The site on the phage repressor from Aurantimonas sp. 22II-16-19i poses a problem of mixed chemistry. Its strands and loops place aliphatic side chains among acidic residues, histidines and polar backbone groups, so a binder has to cover nonpolar surface while making up for the hydrogen bonds to water that it displaces. The binder here is a nanobody (VHH). All structures and effects on binding come from computation, not from measurement.

Target sequence: MDVQASAGSGRIAHSETVDAFVAFQEAFLRSIGVNPAFGTILPVSGDSMYPTLSDQDQVLIDTSIDHVVDNALYAVVYSDLVLVKRVQLMRDGSIILSSDNKSAGYVDERVEPHELPSLHIVGRVKAHLRYM

Starting nanobody: QVQLQESGGGLVQPGGSLRLSCAASGFTISGNLMRWYRQAPGEEREFVAFIIIRLGITNYADSVKGRFTISRDNGKNTLYLQMNSLKPEDTAVYFCVAPEGLLSKSWGQGTQVTVSS

Computed backbone of the complex, before any changes:
């Protein structure tokens, strides 16, 4: 008798574990309304969105969005930087990029309509993962 | 003015490879989310891949995952799509896509890829 019968189970279990992990990630994304092809995870750096997000958090973003929900959380590109900000839509067509951390001296940034070509939405923040 | 010029398309046999290029001008790709889309005759444009260039983060449509690789050369301000193990269903016009406004996209004119025996 060869121990390989149990070793064969180990190789199958390894493959099944990888398959199960992939299926779980896709099912989770769909459960929060994100098509897996358009979902991605970005690292958070800094404390500008504290307490909503902390340094070292990961955010899940949906890159397939076609409109901005007022006062929601977005990953944006502004002046070649990738930032996570709360986006507020103003009546005059301007945009406020707001930091949730009000106590650390972060100042809201107003983007005027003529400056909007330099501001791009990467995606909407749909979830975050926090390391403890 | 954002301008995108795709190249590298052509006729290739099933199982073959092509590398598409997208030369960008009027903006710097290095801080941006860049995309490839494709459109087969009579169909809507279909997402292929994206890259968040500053972070090196990529994602792919399921139909191309494992076969296509999006990349860039920031020094040449150029986006690439390496396409391997090509299938007839990959036949399409391929578009490089850049951000233009808040959610608006700027599209290249496209390059034809035809996979046929």
């Amino acid at each position: 008798m060869d121990v390989q019968a149990s070793a064969g189970s180990g190789r199958i279990a390894h493959s099944e574990t990888v398959d199960a992990f992939v299926a779980f990630q896709e099912a989770f994304l769909r459960s929060i309304g994100v098509n897996p092809a358009f979902g991605t995870i970005l690292p958070v750096s800094g404390d500008s969105m504290y307490p909503t997000l902390s340094d070292q958090d990961q955010v899940l973003i949906d890159t397939s969005i076609d409109h901005v929900v007022d006062n929601a959380l977005y990953a944006v590109v502004y002046s070649d930087l990738v930032l996570v900000k709360r986006v507020q839509l103003m009546r005059d067509g301007s945009i406020i990029l707001s930091s949730d951390n009000k106590s650390a001296g972060y100042v809201d940034e107003r983007v005027e309509p003529h400056e909007l070509p330099s501001l791009h939405i990467v995606g909407r923040v749909k979830a975050h993962l926090r390391y403890m | 003015q954002v301008q995108l010029q795709e190249s590298g398309g052509g006729l290739v046999q099933p199982g073959g490879s092509l590398r598409l290029s997208c030369a960008a001008s009027g903006f710097t790709i290095s801080g941006n989310l860049m995309r490839w889309y494709r459109q087969a005759p009579g169909e809507e444009r279909e997402f292929v891949a994206f890259i968040i260039i500053r972070l090196g983060i990529t994602n792919y449509a399921d139909s191309v995952k494992g076969r296509f690789t999006i990349s860039r050369d920031n020094g040449k301000n150029t986006l690439y799509l390496q396409m391997n193990s090509l299938k007839p269903e990959d036949t399409a016009v391929y578009f490089c896509v850049a951000p233009e406004g808040l959610l608006s996209k700027s599209w290249g004119q496209g390059t034809q890829v035809t996979v046929s025996s």

Numbering is sequential along each chain and follows no antibody scheme. In the starting model, binder L33 in CDR1 rests on target V122, and framework F47 on target A37 and F38. CDR2 supplies nonpolar contacts and hydrogen bonds, while CDR3 lies against target H120, I121 and the loop from I65 to V68. Every mutation is in the binder, and each variant is made from and compared with the current lead, initially the starting nanobody.

The first variant combines I52->L, L55->M and L103->G, and the predicted effect on affinity is strongly detrimental. In the current lead, binder I52 touches target V122, binder L55 touches target V82, and binder L103 lies against target I65, D66, H67, V68 and I121. The variant cannot be placed reliably on the target. Glycine at 103 removes the most nonpolar surface and is a plausible cause, but this comparison cannot separate it from the two CDR2 changes.

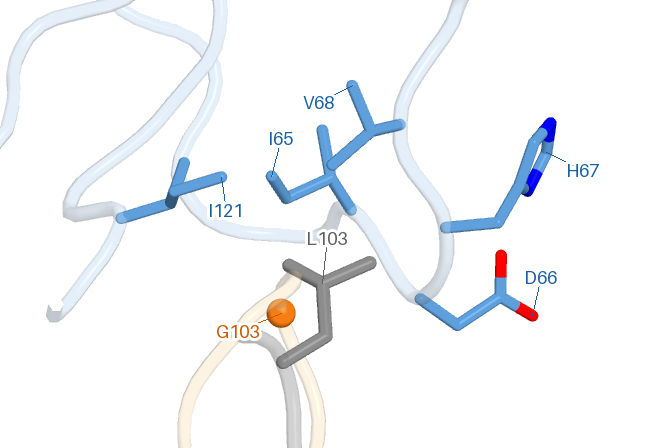
L103->G is shown with the old side chain in gray, the new residue in orange, and target I65, D66, H67, V68 and I121 in blue. In every panel, a dashed line is a polar contact in that particular model; only those that persist from model to model count as bonds in the text.

S104->E is predicted to leave the binder about as potent at binding the target as before. Neither serine nor glutamate at this CDR3 position keeps a lasting contact with the target, which is consistent with the added charge making little difference here. The current lead is unchanged.

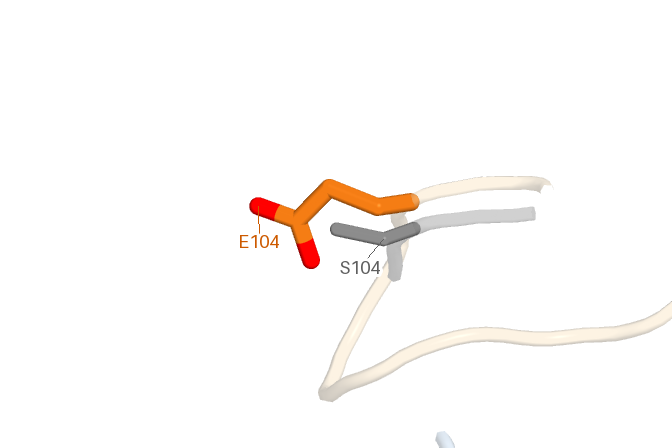
S104->E is shown with no target residue close enough to draw.

If L55->F, E100->D and G101->L are introduced, the computed verdict for binding is severe impairment. Before mutation, binder L55 sits on target V82, binder E100 grazes target P117 and H120, and the backbone of binder G101 hydrogen-bonds to target H120. No dependable binding geometry emerges afterwards. Added bulk at 55 or 101 may prevent a close approach, although no single mutation can be blamed, and all three are discarded.

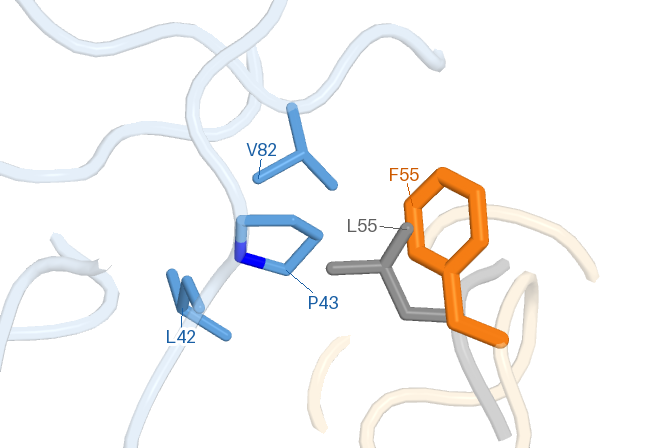
L55->F is overlaid on the earlier pose beside target L42, P43 and V82.

For L33->I, G101->F and L103->K together, the expected effect on affinity is highly detrimental. The original residues provide, respectively, a contact with target V122, the hydrogen bond to target H120, and cover for target I121 and the I65 to V68 loop. With no credible complex to inspect, the explanation is an inference: lysine would bring a charge against several aliphatic side chains, and phenylalanine would need room that glycine does not. The current lead stands.

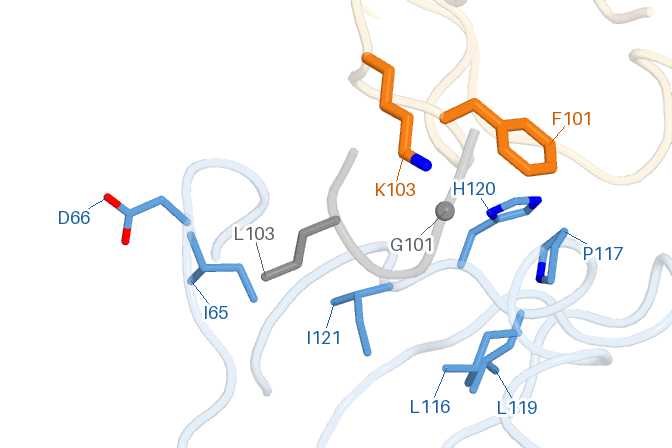
L103->K and G101->F are overlaid on the earlier pose near target I65, D66, L116, P117 and L119 to I121.

L103->G alone renders the binder far less potent at binding the target, according to the prediction. Its contacts with target I65, D66, H67, V68 and I121 give way to an uncertain placement of the whole nanobody. This mutation is therefore enough to produce a loss like that of the first variant. Leucine probably anchors CDR3 between the target loop and strand, whereas glycine leaves a gap and adds flexibility. L103 is retained.

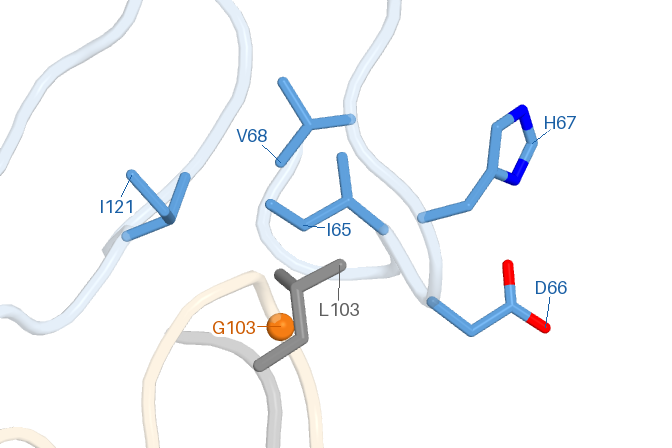
L103->G is shown against target I65, D66, H67, V68 and I121.

If L33->I, R54->G and K105->Y are introduced, the predicted verdict for binding is essentially no change. Binder I33 only brushes target V122, where leucine sat firmly, and G54 gives up the arginine's glancing contacts with target D80, L81 and V82. Binder Y105 just reaches target I121. Elsewhere, binder I52 loses target V122 and binder L102 loses target V68. These contacts may be dispensable, or gains and losses may cancel. The variant is not adopted.

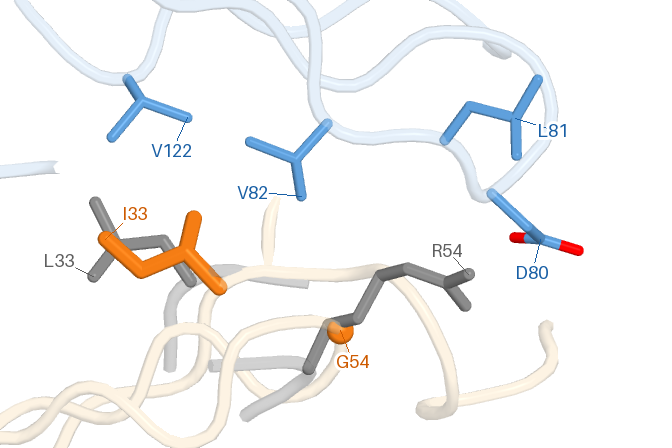
L33->I and R54->G are shown with target D80, L81, V82 and V122.

The modelled effect on affinity of G31->E, F50->V and G101->H is strongly detrimental. In the current lead, binder G31 skims target V77 and D80, binder F50 covers target T40 and T63, and binder G101 bonds to target H120. The variant has no well-defined bound position and is dropped. Glutamate could repel target D80, valine could fall short of the two threonines, and histidine could crowd the backbone hydrogen bond, but these possibilities remain unresolved.

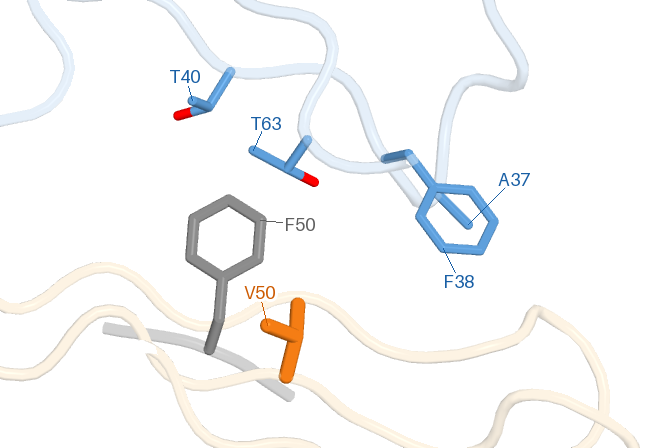
F50->V is shown with target A37, F38, T40 and T63.

N59->L is expected to render the binder much less potent at binding the target. This CDR2 asparagine hydrogen-bonds to the backbone of target P36, A37 and G39, and with leucine the model finds no trustworthy complex. The two side chains are similar in size, but leucine can neither donate nor accept a hydrogen bond. This stretch of target backbone appears to need a polar partner, and N59 stays.

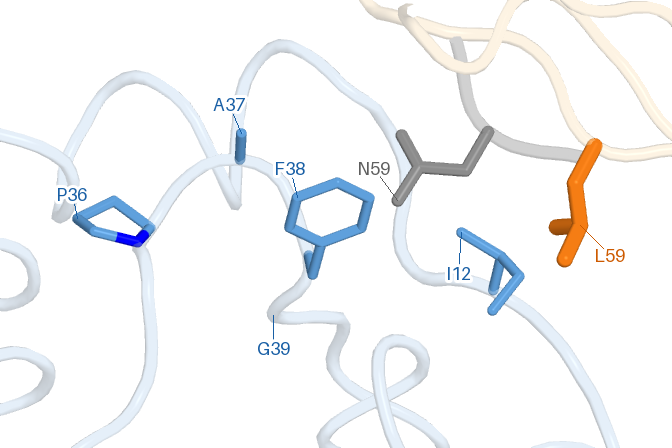
N59->L is shown with target I12, P36, A37, F38 and G39.

If R54->A is introduced, the computed verdict for binding is improvement. The CDR2 arginine makes only marginal contact with target D80, L81 and V82, and alanine still grazes D80 and V82. Elsewhere, binder R35 gains a hydrogen bond to the backbone of target T63, while binder I57 loses its contact with target L42. Removing a long, flexible side chain that contributes little may let the nanobody settle more favorably. This variant becomes the current lead.

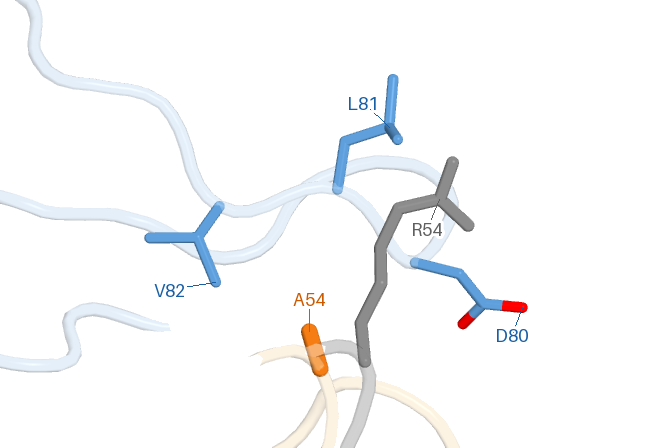
R54->A is shown with target D80, L81 and V82.

For S104->E, now made alongside A54, the predicted effect on affinity is beneficial. Once again, neither serine nor glutamate holds a steady contact with the target, so the contacts do not explain the gain. Because the same mutation makes little difference in the starting nanobody, its value seems to depend on the surrounding sequence. E104 joins A54 in the current lead.

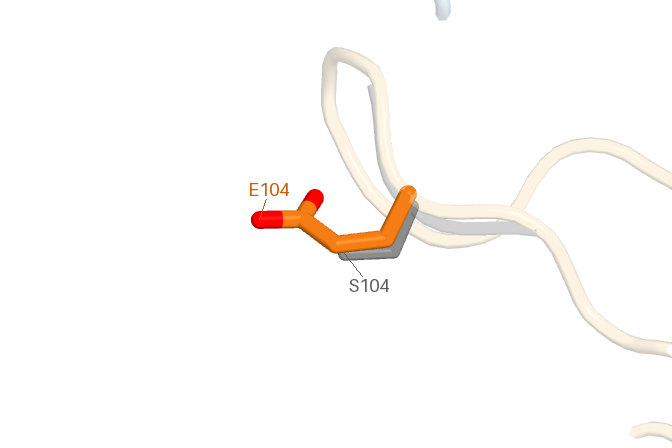
S104->E is shown without target residues, none being near enough to include.

K105->Y renders the binder far less potent at binding the target in the model. The CDR3 lysine has no persistent target contact, and tyrosine adds only a light touch on target I121, too little to account for so large a loss. The mutation was also part of a neutral combination with L33->I and R54->G, when position 104 was serine. Any benefit from lysine may thus depend on context, perhaps on balancing the charge of neighboring binder E104. K105 is kept.

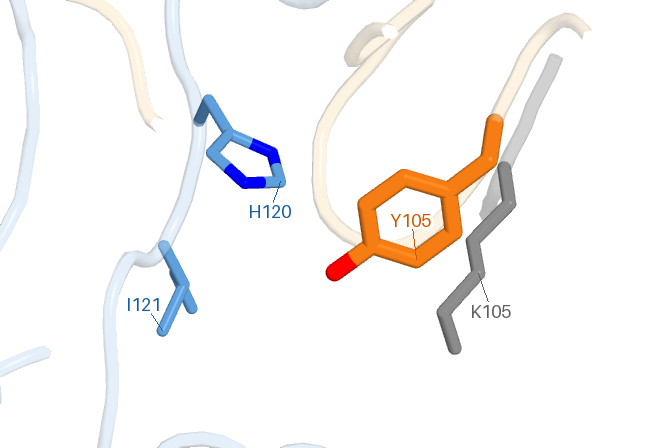
K105->Y is shown with target H120 and I121.

If L33->F, F50->L and L102->I are introduced, the expected verdict for binding is improvement. Binder F33 extends the leucine's contact with target V122 to target V77, H120 and I121. Binder L50 keeps target T63 but gives up the ring's contacts with target F38 and T40. Binder I102 still lies against target I95 and I121, exchanges side-chain contact with target L119 for L116, and adds a backbone hydrogen bond with target L119 beside the existing one with I121.

Nearby, binder I57 regains target L42, binder N59 trades its bond to target P36 for one to T40, and binder F47 loses target A37. Broader coverage and better backbone pairing around target I121 plausibly outweigh the losses, although the credit belongs to the set. All three mutations enter the current lead.

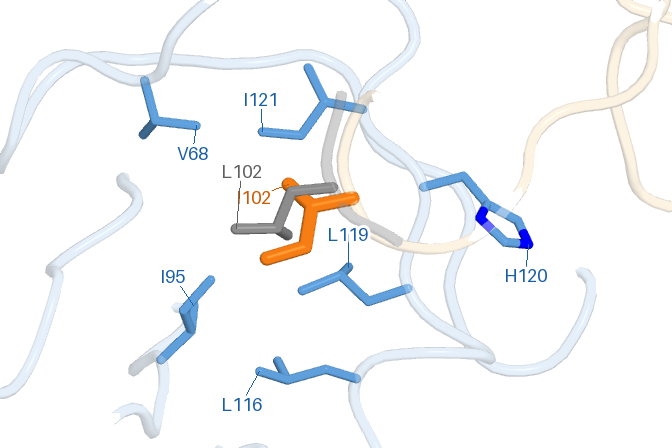
L102->I is shown with target V68, I95, L116, L119, H120 and I121.

The computed effect on affinity of L50->D is detrimental. Leucine rests on target T63, which aspartate hardly reaches. Binder F33 gains contact with target T63 but loses V77, H120 and I121, and new contacts from binder R35 to target F38 and T63 do not compensate. A carboxylate is probably costly to bury at a position that has accommodated phenylalanine and leucine, and it appears to disturb the packing of F33. L50 remains.

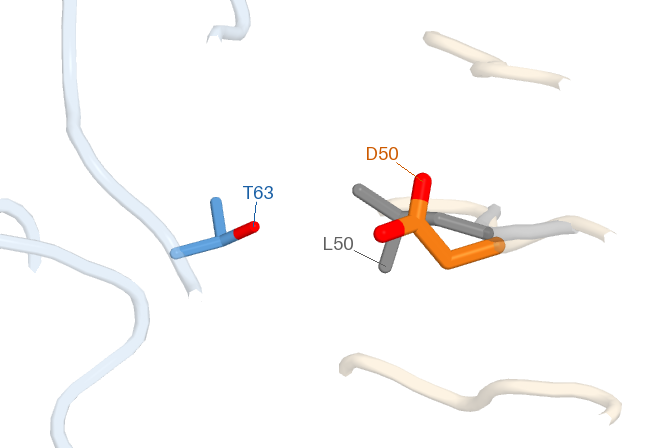
L50->D is shown beside target T63, with the earlier binder overlaid on the new pose.

I57->L is predicted to render the binder less potent at binding the target. Both isomers lie against target L42 from this CDR2 position, so the contacts offer no clear explanation. The beta-branched isoleucine may fit the surface or support the local backbone better. The current lead keeps I57.

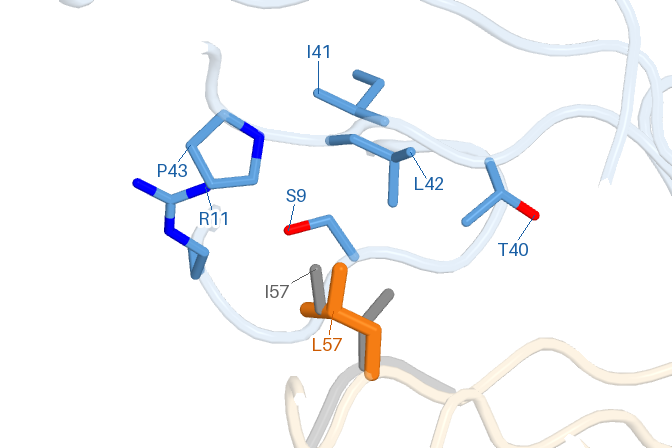
I57->L is shown with target S9, R11 and T40 to P43.

If F33->L is introduced, the modelled verdict for binding is severe impairment. The ring spans target V77, H120, I121 and V122, and restoring leucine leaves no reliable bound arrangement. Yet leucine serves in the earlier leads, which carry F50 and L102. The positions therefore seem coupled, perhaps because the larger residue at 33 becomes necessary once the ring at 50 is gone. F33 is retained.

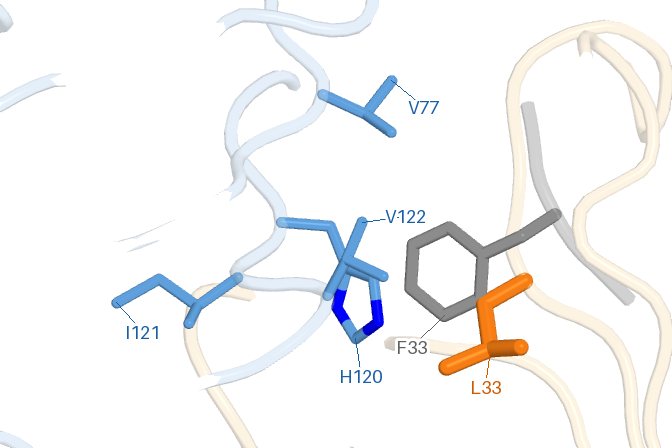
F33->L is shown with target V77, H120, I121 and V122.

For G101->L alone, the predicted effect on affinity is strongly detrimental. Glycine hydrogen-bonds through its backbone to target H120, whereas the leucine variant cannot be positioned with confidence and is set aside. A large side chain probably obstructs this close approach or disfavors the required bend in CDR3. That reading also fits the combinations carrying leucine, phenylalanine or histidine here.

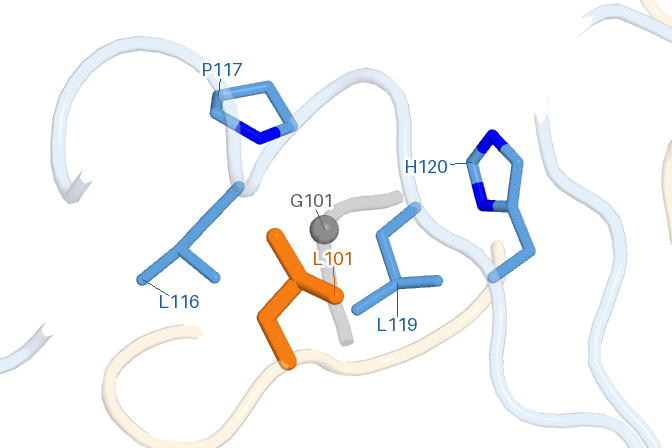
G101->L is shown with target L116, P117, L119 and H120.

F33->S is expected to render the binder much less potent at binding the target. Serine forms a hydrogen bond to target H120 but forfeits the ring's packing across target V77, H120, I121 and V122. Binder I102 also loses its backbone bond with target L119. Taken with the leucine result, this suggests that position 33 needs broad nonpolar coverage in this background, which a small polar group cannot replace. The mutation is rejected.

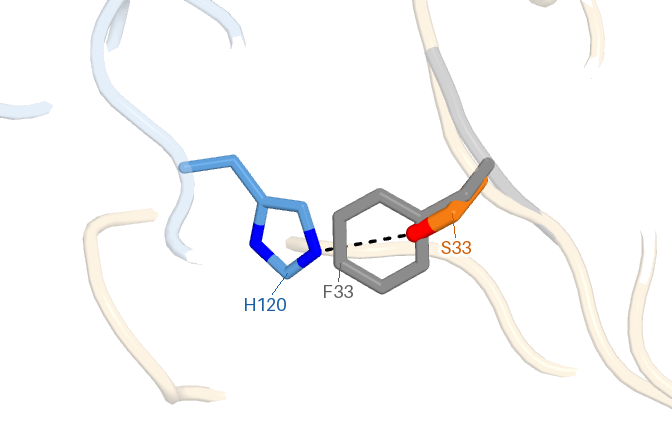
F33->S is shown beside target H120, with the earlier binder overlaid on the new pose.

The best design overall carries L33->F, F50->L, R54->A, L102->I and S104->E. It is predicted to bind far better than the starting nanobody, and its interface is modelled with confidence.

Final nanobody: QVQLQESGGGLVQPGGSLRLSCAASGFTISGNFMRWYRQAPGEEREFVALIIIALGITNYADSVKGRFTISRDNGKNTLYLQMNSLKPEDTAVYFCVAPEGILEKSWGQGTQVTVSS

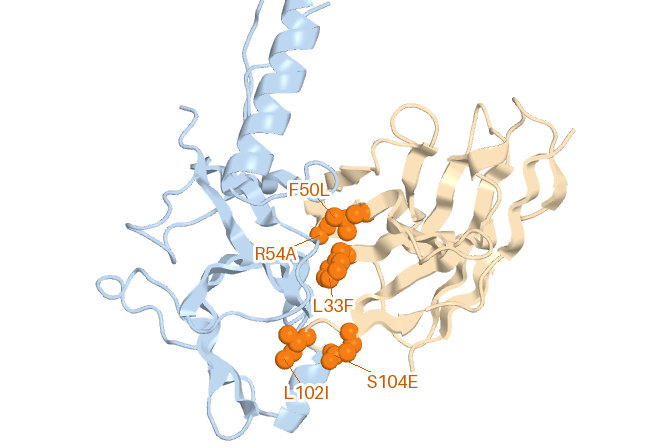
The final complex is shown with the target in pale blue, the binder in pale orange, and side chains that differ from the start as orange spheres.

For this target, the predictions favor a binder that covers the strand from H120 to V122 with nonpolar side chains and pairs with the backbone there. On the binder, that means an aromatic ring at 33 when combined with L50 and I102, glycine at 101 for the approach to target H120, and leucine at 103 against the target loop around I65. In CDR2, they favor a nonpolar residue at 50, isoleucine over leucine at 57, alanine over arginine at 54, and an asparagine at 59 to bond with the backbone of target A37 and G39. Binder F47, I52 and L55 add nonpolar contacts and R35 a hydrogen bond, though none is tested alone. E104 and K105 are preferred in this background without steady target contact.

The predictions disfavor bulk at binder position 101, loss of the side chain at 103, a negative charge at 50, a nonpolar replacement at 59, and a smaller residue at 33 once L50 and I102 are in place.